Designing a minibinder against a thioredoxin-like protein

Our target is a thioredoxin-like fold domain-containing protein from Enterococcaceae.

Target sequence: MDISVIKPEFVNDLNGIKIGSNQAPKKIIEFMNLRCPFCKQWFEDSQELLTKAVIEGKVQRIIKLLDKDKESLQRGNIMHEYISDDSEKALQQIQQVYASQENWKELSLEQVANYAEKTLQLEQQPNQNLQQEIRNEADQANIKFVPTILVDDFIFNESVTQDELKEYLSL

Starting minibinder, 77 residues: MSIEEIVKKMKLMMEFMDDDFIQELKEEAKKILKEKKGMENYSEDQLLKAMYDIFEYIRRSNFGDNYGDEEERRRRR

Every structure here is computed, and every effect comes from comparing predicted interfaces rather than from measurement.

1. We begin with Leu12Glu/Glu15Ala/Glu72Ile, and predicted affinity is essentially unchanged. In the binder's first helix, Glu12 gives up most of leucine's contact with target Phe38. Ala15 still hydrogen-bonds to target Ser72, since that bond uses the binder's backbone. Position 72, in the fourth helix, has no lasting contact either way. The starting sequence remains our working design.

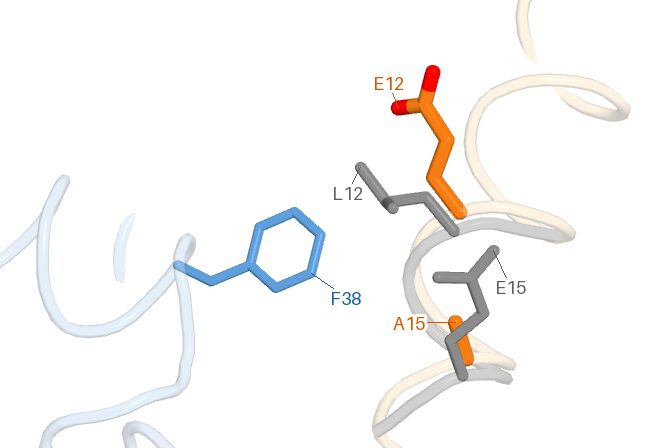
Glu15Ala and Leu12Glu near target Phe38, with old side chains gray, new ones orange and target residues blue. Here and below, any dashes link polar atoms that lie close in one sampled model; only those that persist from model to model count as bonds in the text.

2. Lys31Arg/Arg59Met/Phe63Glu is predicted to leave binding about the same. The binder loses salt bridges to target Asp2 and Glu158, along with the ring that lay against target Pro8, while Met59 rests on target Thr148 and Asn157. The contacts do not explain why these losses cost so little. We keep the working design.

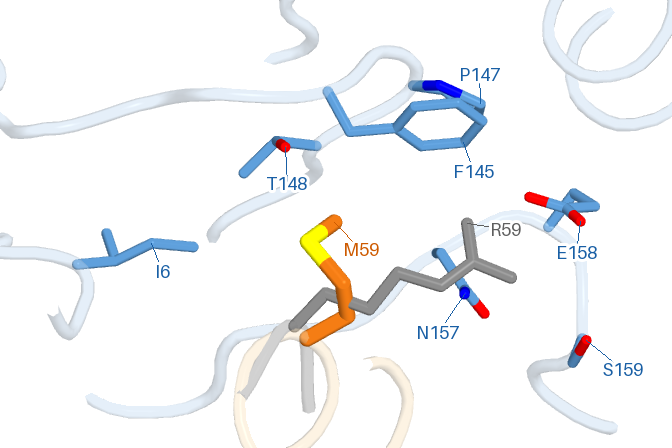
Arg59Met with target Phe145, Thr148, Asn157 and Glu158.

3. Phe16Tyr/Arg59Ala/Asp69Ala is predicted to improve binding. Tyr16, in the first helix, keeps the ring's contacts with target Arg35, Pro37, Ser72 and Leu73, reaches Phe38, and adds a hydrogen bond to Arg35. In the third helix, Ala59 gives up the salt bridge to target Glu158 but pairs backbones with target Phe156, perhaps because a small side chain allows a closer approach. Position 69 has no stable contact. We cannot apportion the credit, and all three mutations enter the working design.

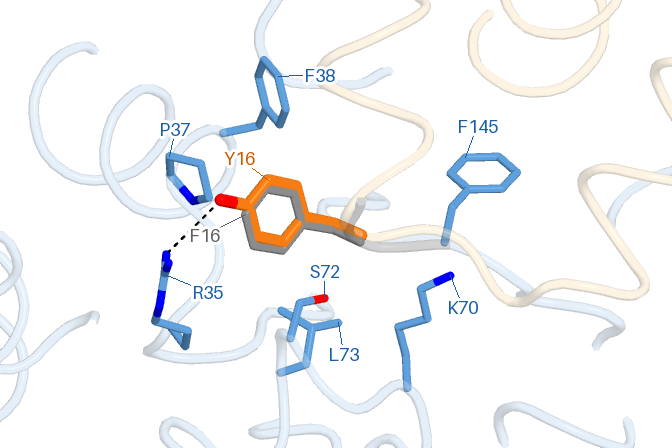
Phe16Tyr among target Arg35, Pro37, Phe38, Ser72 and Leu73.

4. With Lys9Tyr/Phe55Tyr/Glu56Ile, predicted affinity increases. Tyr9, in the first helix, stays against target Phe38 and replaces lysine's salt bridge to target Glu158 with a hydrogen bond. In the third helix, Tyr55 keeps target Phe145 and hydrogen-bonds to target Asn157, while Ile56 loses its predecessor's bond to that residue. Tyrosine plausibly suits both sites by offering a ring and a polar tip. Binder Asp18 and Asp20 also engage target Lys144. We carry all three mutations forward.

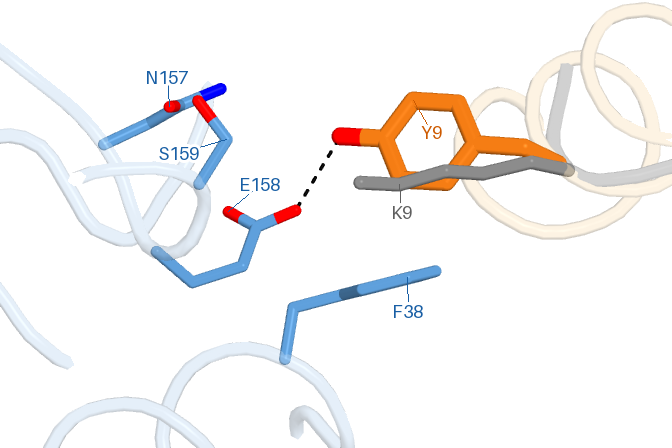
Lys9Tyr beside target Phe38, Asn157, Glu158 and Ser159.

5. Met14Glu/Glu72Ile/Arg77Lys makes no appreciable difference to predicted binding. Met14 only grazes target Lys70, whereas Glu14 bonds to it through its backbone. Elsewhere, binder Asp18 loses its backbone bond to target Lys144, so gains and losses may cancel. Positions 72 and 77, near the binder's end, still have no settled partner. The working design stands.

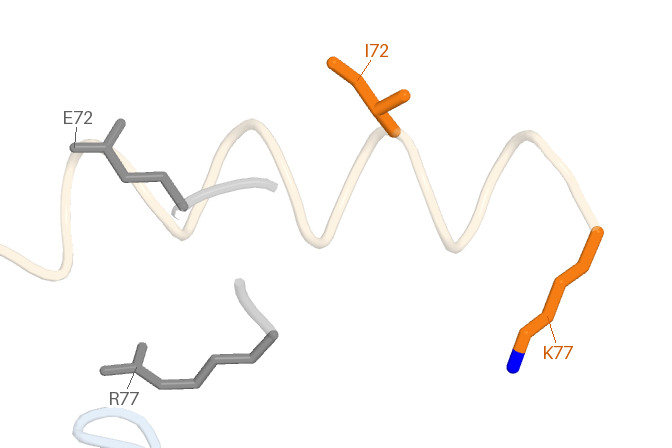
Glu72Ile and Arg77Lys, with the old binder laid onto the new pose and no target residue close enough to draw.

6. Met13Leu/Tyr57Arg/Arg75Tyr is predicted to impair binding severely. Leu13 touches target Phe38 as methionine did, but Arg57, in the third helix, loses the ring's contact with target Met1. Position 75 makes no consistent contact. The binder shifts, and its Tyr9 lets go of target Phe38 and Glu158. The branched leucine or the missing ring could be responsible, but this round cannot separate them. We discard the set.

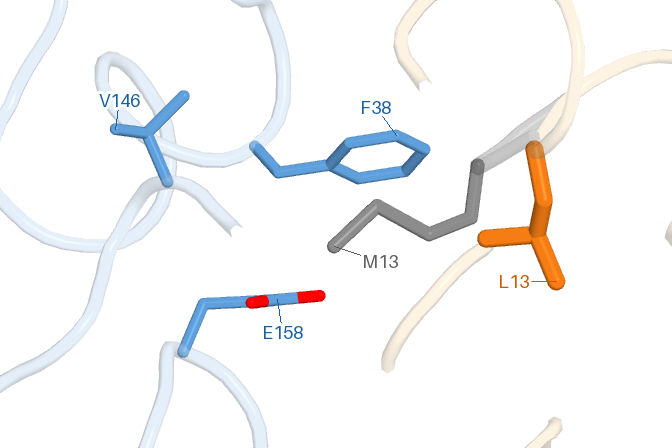
Met13Leu with target Phe38, Val146 and Glu158.

7. Next comes Tyr9His/Ser61Leu/Phe63Lys, and predicted affinity decreases. His9 still meets target Phe38 but loses the bond to target Glu158, perhaps for lack of reach. In the loop after the third helix, Leu61 preserves the backbone pairing with target Ile155, while Lys63 abandons phenylalanine's hold on target Pro8, Asp153 and Ile155. Since losing that ring was tolerated in round 2, we should hesitate to blame it alone. None of these mutations is kept.

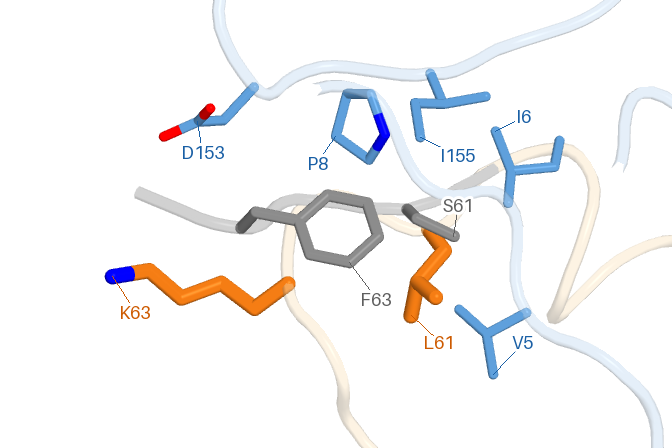
Ser61Leu and Phe63Lys near target Pro8, Asp153 and Ile155.

8. Tyr9Lys/Tyr16Phe/Glu24Asn is predicted to diminish binding. Lys9 now finds no stable partner, and Phe16 loses both the hydrogen bond to target Arg35 and the contact with target Phe38. In the second helix, the shorter Asn24 still touches target Ile3 but no longer bonds to target Ser4. This fits a role for the tyrosines, although Glu24 may matter too. We retain all three existing residues.

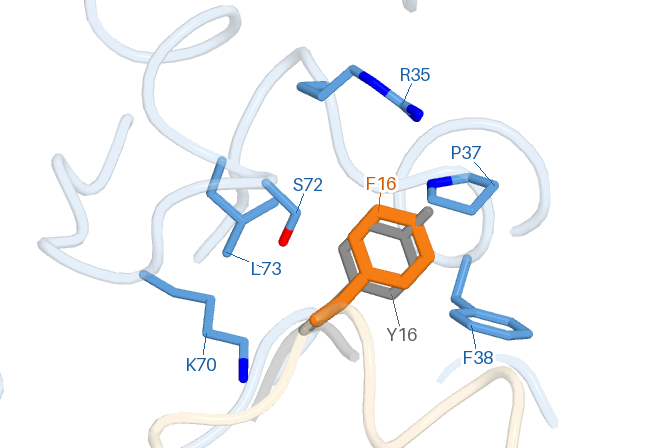
Tyr16Phe among target Arg35, Pro37, Phe38, Ser72 and Leu73.

9. With Met13Leu/Tyr16Gln/Arg75Val, predicted affinity decreases sharply. Gln16 retains target Pro37 and Phe38 but loses Arg35, Ser72 and Leu73, suggesting that a slim polar chain cannot cover this patch. Leu13 stays on target Phe38, and position 75 remains unengaged. As in round 6, the binder moves and its Tyr9 loses the bond to target Glu158, which casts suspicion on the shared Met13Leu without isolating it. The working design stays.

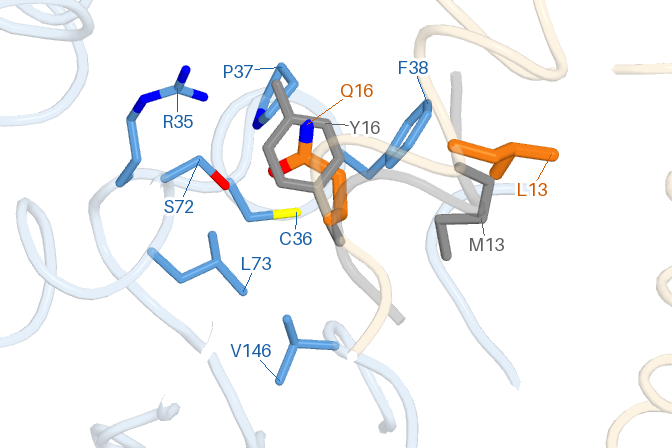
Tyr16Gln and Met13Leu with target Arg35, Pro37, Phe38, Leu73 and Val146.

10. Leu12Ile/Ala59Met/Asp65Thr is predicted to impair binding. Ile12 preserves the contact with target Phe38, and loop position 65 has no regular partner. Met59 touches more of the target strand around Ile155, yet loses alanine's backbone bond to target Phe156. Neighbouring binder Ile58 also comes away from target Val5, Ile6 and Phe145. The extra bulk may hold the helix off the surface, and we leave these mutations behind.

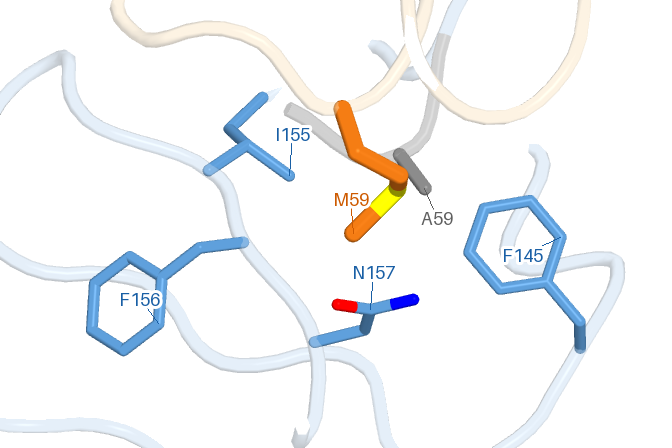
Ala59Met against target Phe145, Ile155, Phe156 and Asn157.

11. For Leu12Asn/Lys31Tyr/Arg60His, predicted affinity holds roughly level. Asn12 still meets target Phe38, and position 31 loses only a glancing contact with target Asp2. In the binder's loop, His60 gives up arginine's links to target Glu164 and Tyr168, but settles against target Phe156, Asn157 and Val160, with hydrogen bonds to Asn157 and Ser159. It looks like an even exchange, and the working design is unchanged.

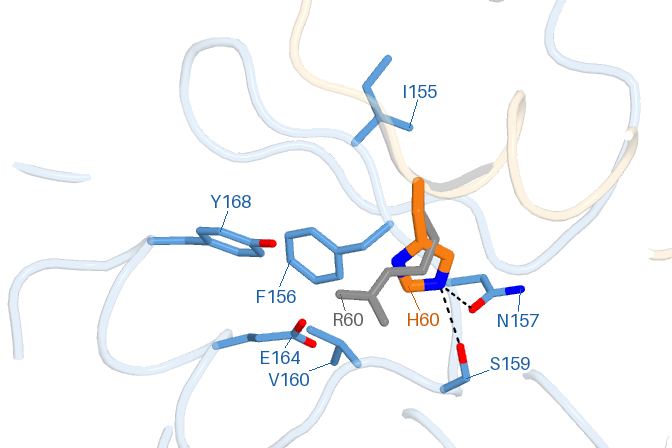
Arg60His with target Phe156, Asn157, Ser159, Val160, Glu164 and Tyr168.

12. Glu24Asn/Tyr55Arg/Arg60Glu is predicted to diminish binding greatly. Asn24 again drops the bonds to target Ser4. Arg55 gains a salt bridge to target Glu158 but leaves target Phe145. Glu60 loses the links to target Ser159, Glu164 and Tyr168, plausibly because the reversed charge is repelled by Glu164. The binder is displaced, and its Asp18 and Asp20 release target Lys144. We keep none of this.

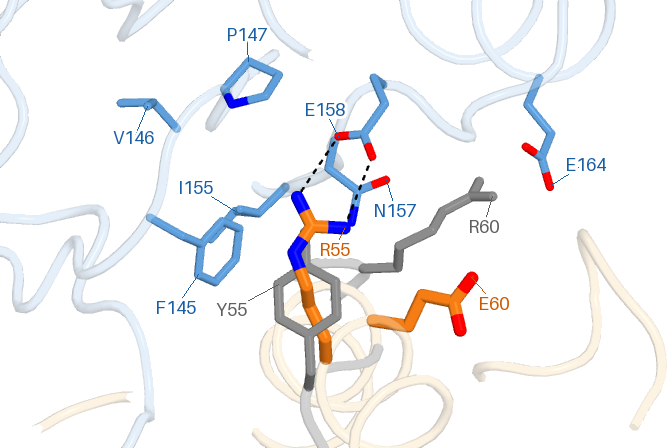
Tyr55Arg and Arg60Glu near target Phe145, Ile155, Asn157, Glu158 and Glu164.

13. Glu15Arg/Phe63Trp/Asp65Glu leaves predicted binding much as it was. Arg15 maintains the backbone bond to target Ser72, though it brings a positive charge near target Arg35. Trp63 keeps target Pro8, Ile155 and the backbone pairing with Asp153, and its larger ring extends to target Val5 and Ile6. Position 65 stays uninvolved. Added packing may offset repulsion, or both may be minor. We continue with the same working design.

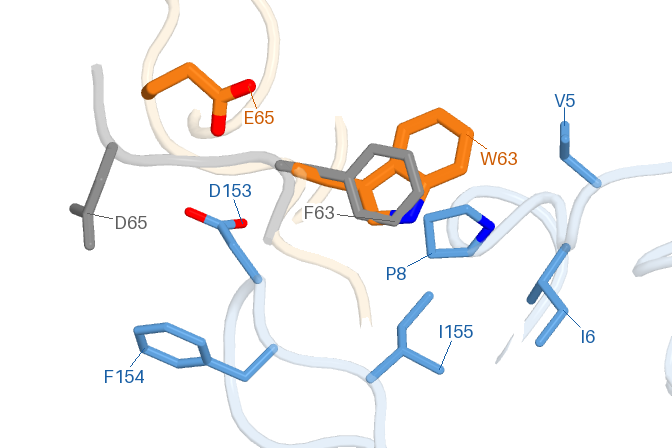
Phe63Trp and Asp65Glu with target Val5, Ile6, Pro8, Asp153 and Ile155.

14. With Tyr16Pro/Phe21Met/Ile22Met, predicted affinity decreases steeply. The binder cannot be placed reliably, so we can reason only from what is removed. Tyr16 covered the patch around target Pro37, Phe21 lay against target Ile3, Lys144 and Phe145, and Ile22 merely brushed target Lys70. Both rings are gone, and proline, which lacks a backbone amide hydrogen, may also distort the end of the first helix. The variant is set aside.

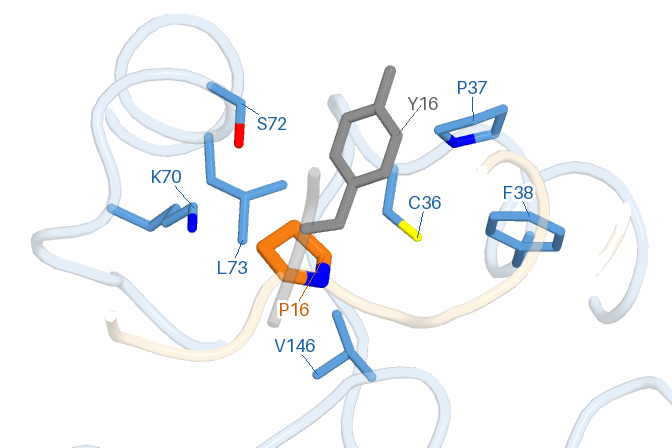
Tyr16Pro, laid onto the earlier design's pose, with target Pro37, Phe38, Ser72 and Leu73.

15. Tyr16Trp/Asp65Glu/Arg75His has little effect on predicted affinity. Trp16 lacks tyrosine's hydrogen bond to target Arg35, but lies against that residue and Cys36 while covering the rest of the same patch. Its broader ring may make up for the missing bond. Binder positions 65 and 75 again form no lasting contacts, and the working design is retained.

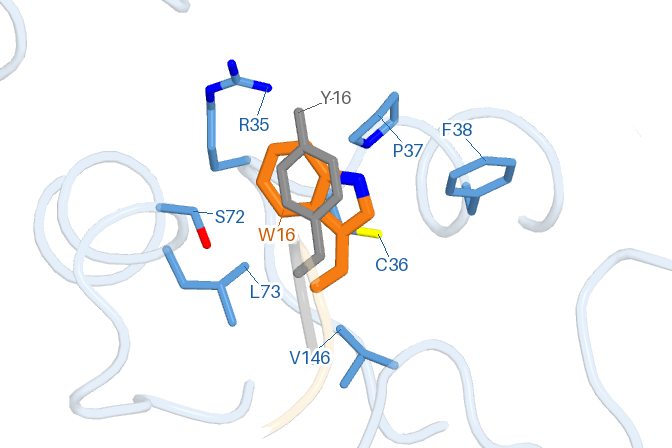
Tyr16Trp among target Arg35, Cys36, Pro37, Phe38, Ser72 and Leu73.

The best design by prediction is the working design from round 4, which carries Lys9Tyr/Phe16Tyr/Phe55Tyr/Glu56Ile/Arg59Ala/Asp69Ala.

Final sequence: MSIEEIVKYMKLMMEYMDDDFIQELKEEAKKILKEKKGMENYSEDQLLKAMYDIYIYIARSNFGDNYGAEEERRRRR

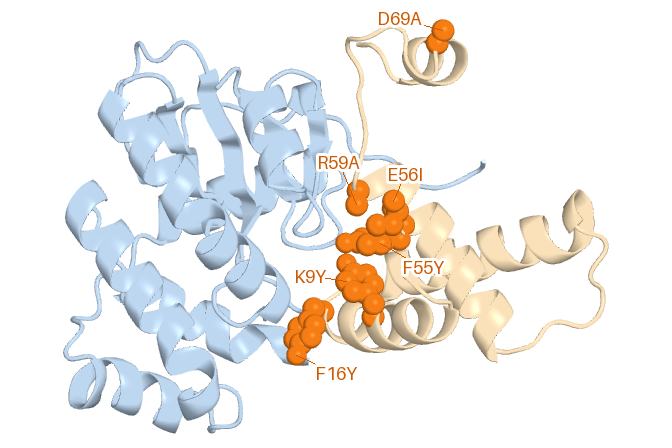
The whole final complex, with the target pale blue, the binder pale orange and side chains that differ from the start as orange spheres.

So what does this target want? The predictions favor aromatic rings that can also hydrogen-bond, although no mutation was tested alone. At binder position 16, they favor tyrosine over the patch around target Arg35 and Pro37, with tryptophan comparable. They favor tyrosine at position 9, spanning target Phe38 and Glu158, and at 55, spanning target Phe145 and Asn157.

They also favor a small residue at binder position 59, letting the backbone pair with target Phe156. Position 60 accepts arginine or histidine, and 63 engages the target with phenylalanine or tryptophan. Binder Phe21, Glu24, Tyr57 and Ile58 hold the target's amino-terminal stretch, while binder Asp18, Asp19 and Asp20 complement target Lys68, Lys70 and Lys144. Binder positions 12, 15, 31, 65 and 72 appear more forgiving.

The predictions argue against glutamine or proline at binder position 16, methionine in place of Ala59, a negative charge at 60, and arginine in place of the rings at 55 or 57. They also counsel keeping Met13, since both variants with leucine there shift on the target and lose much of their predicted affinity.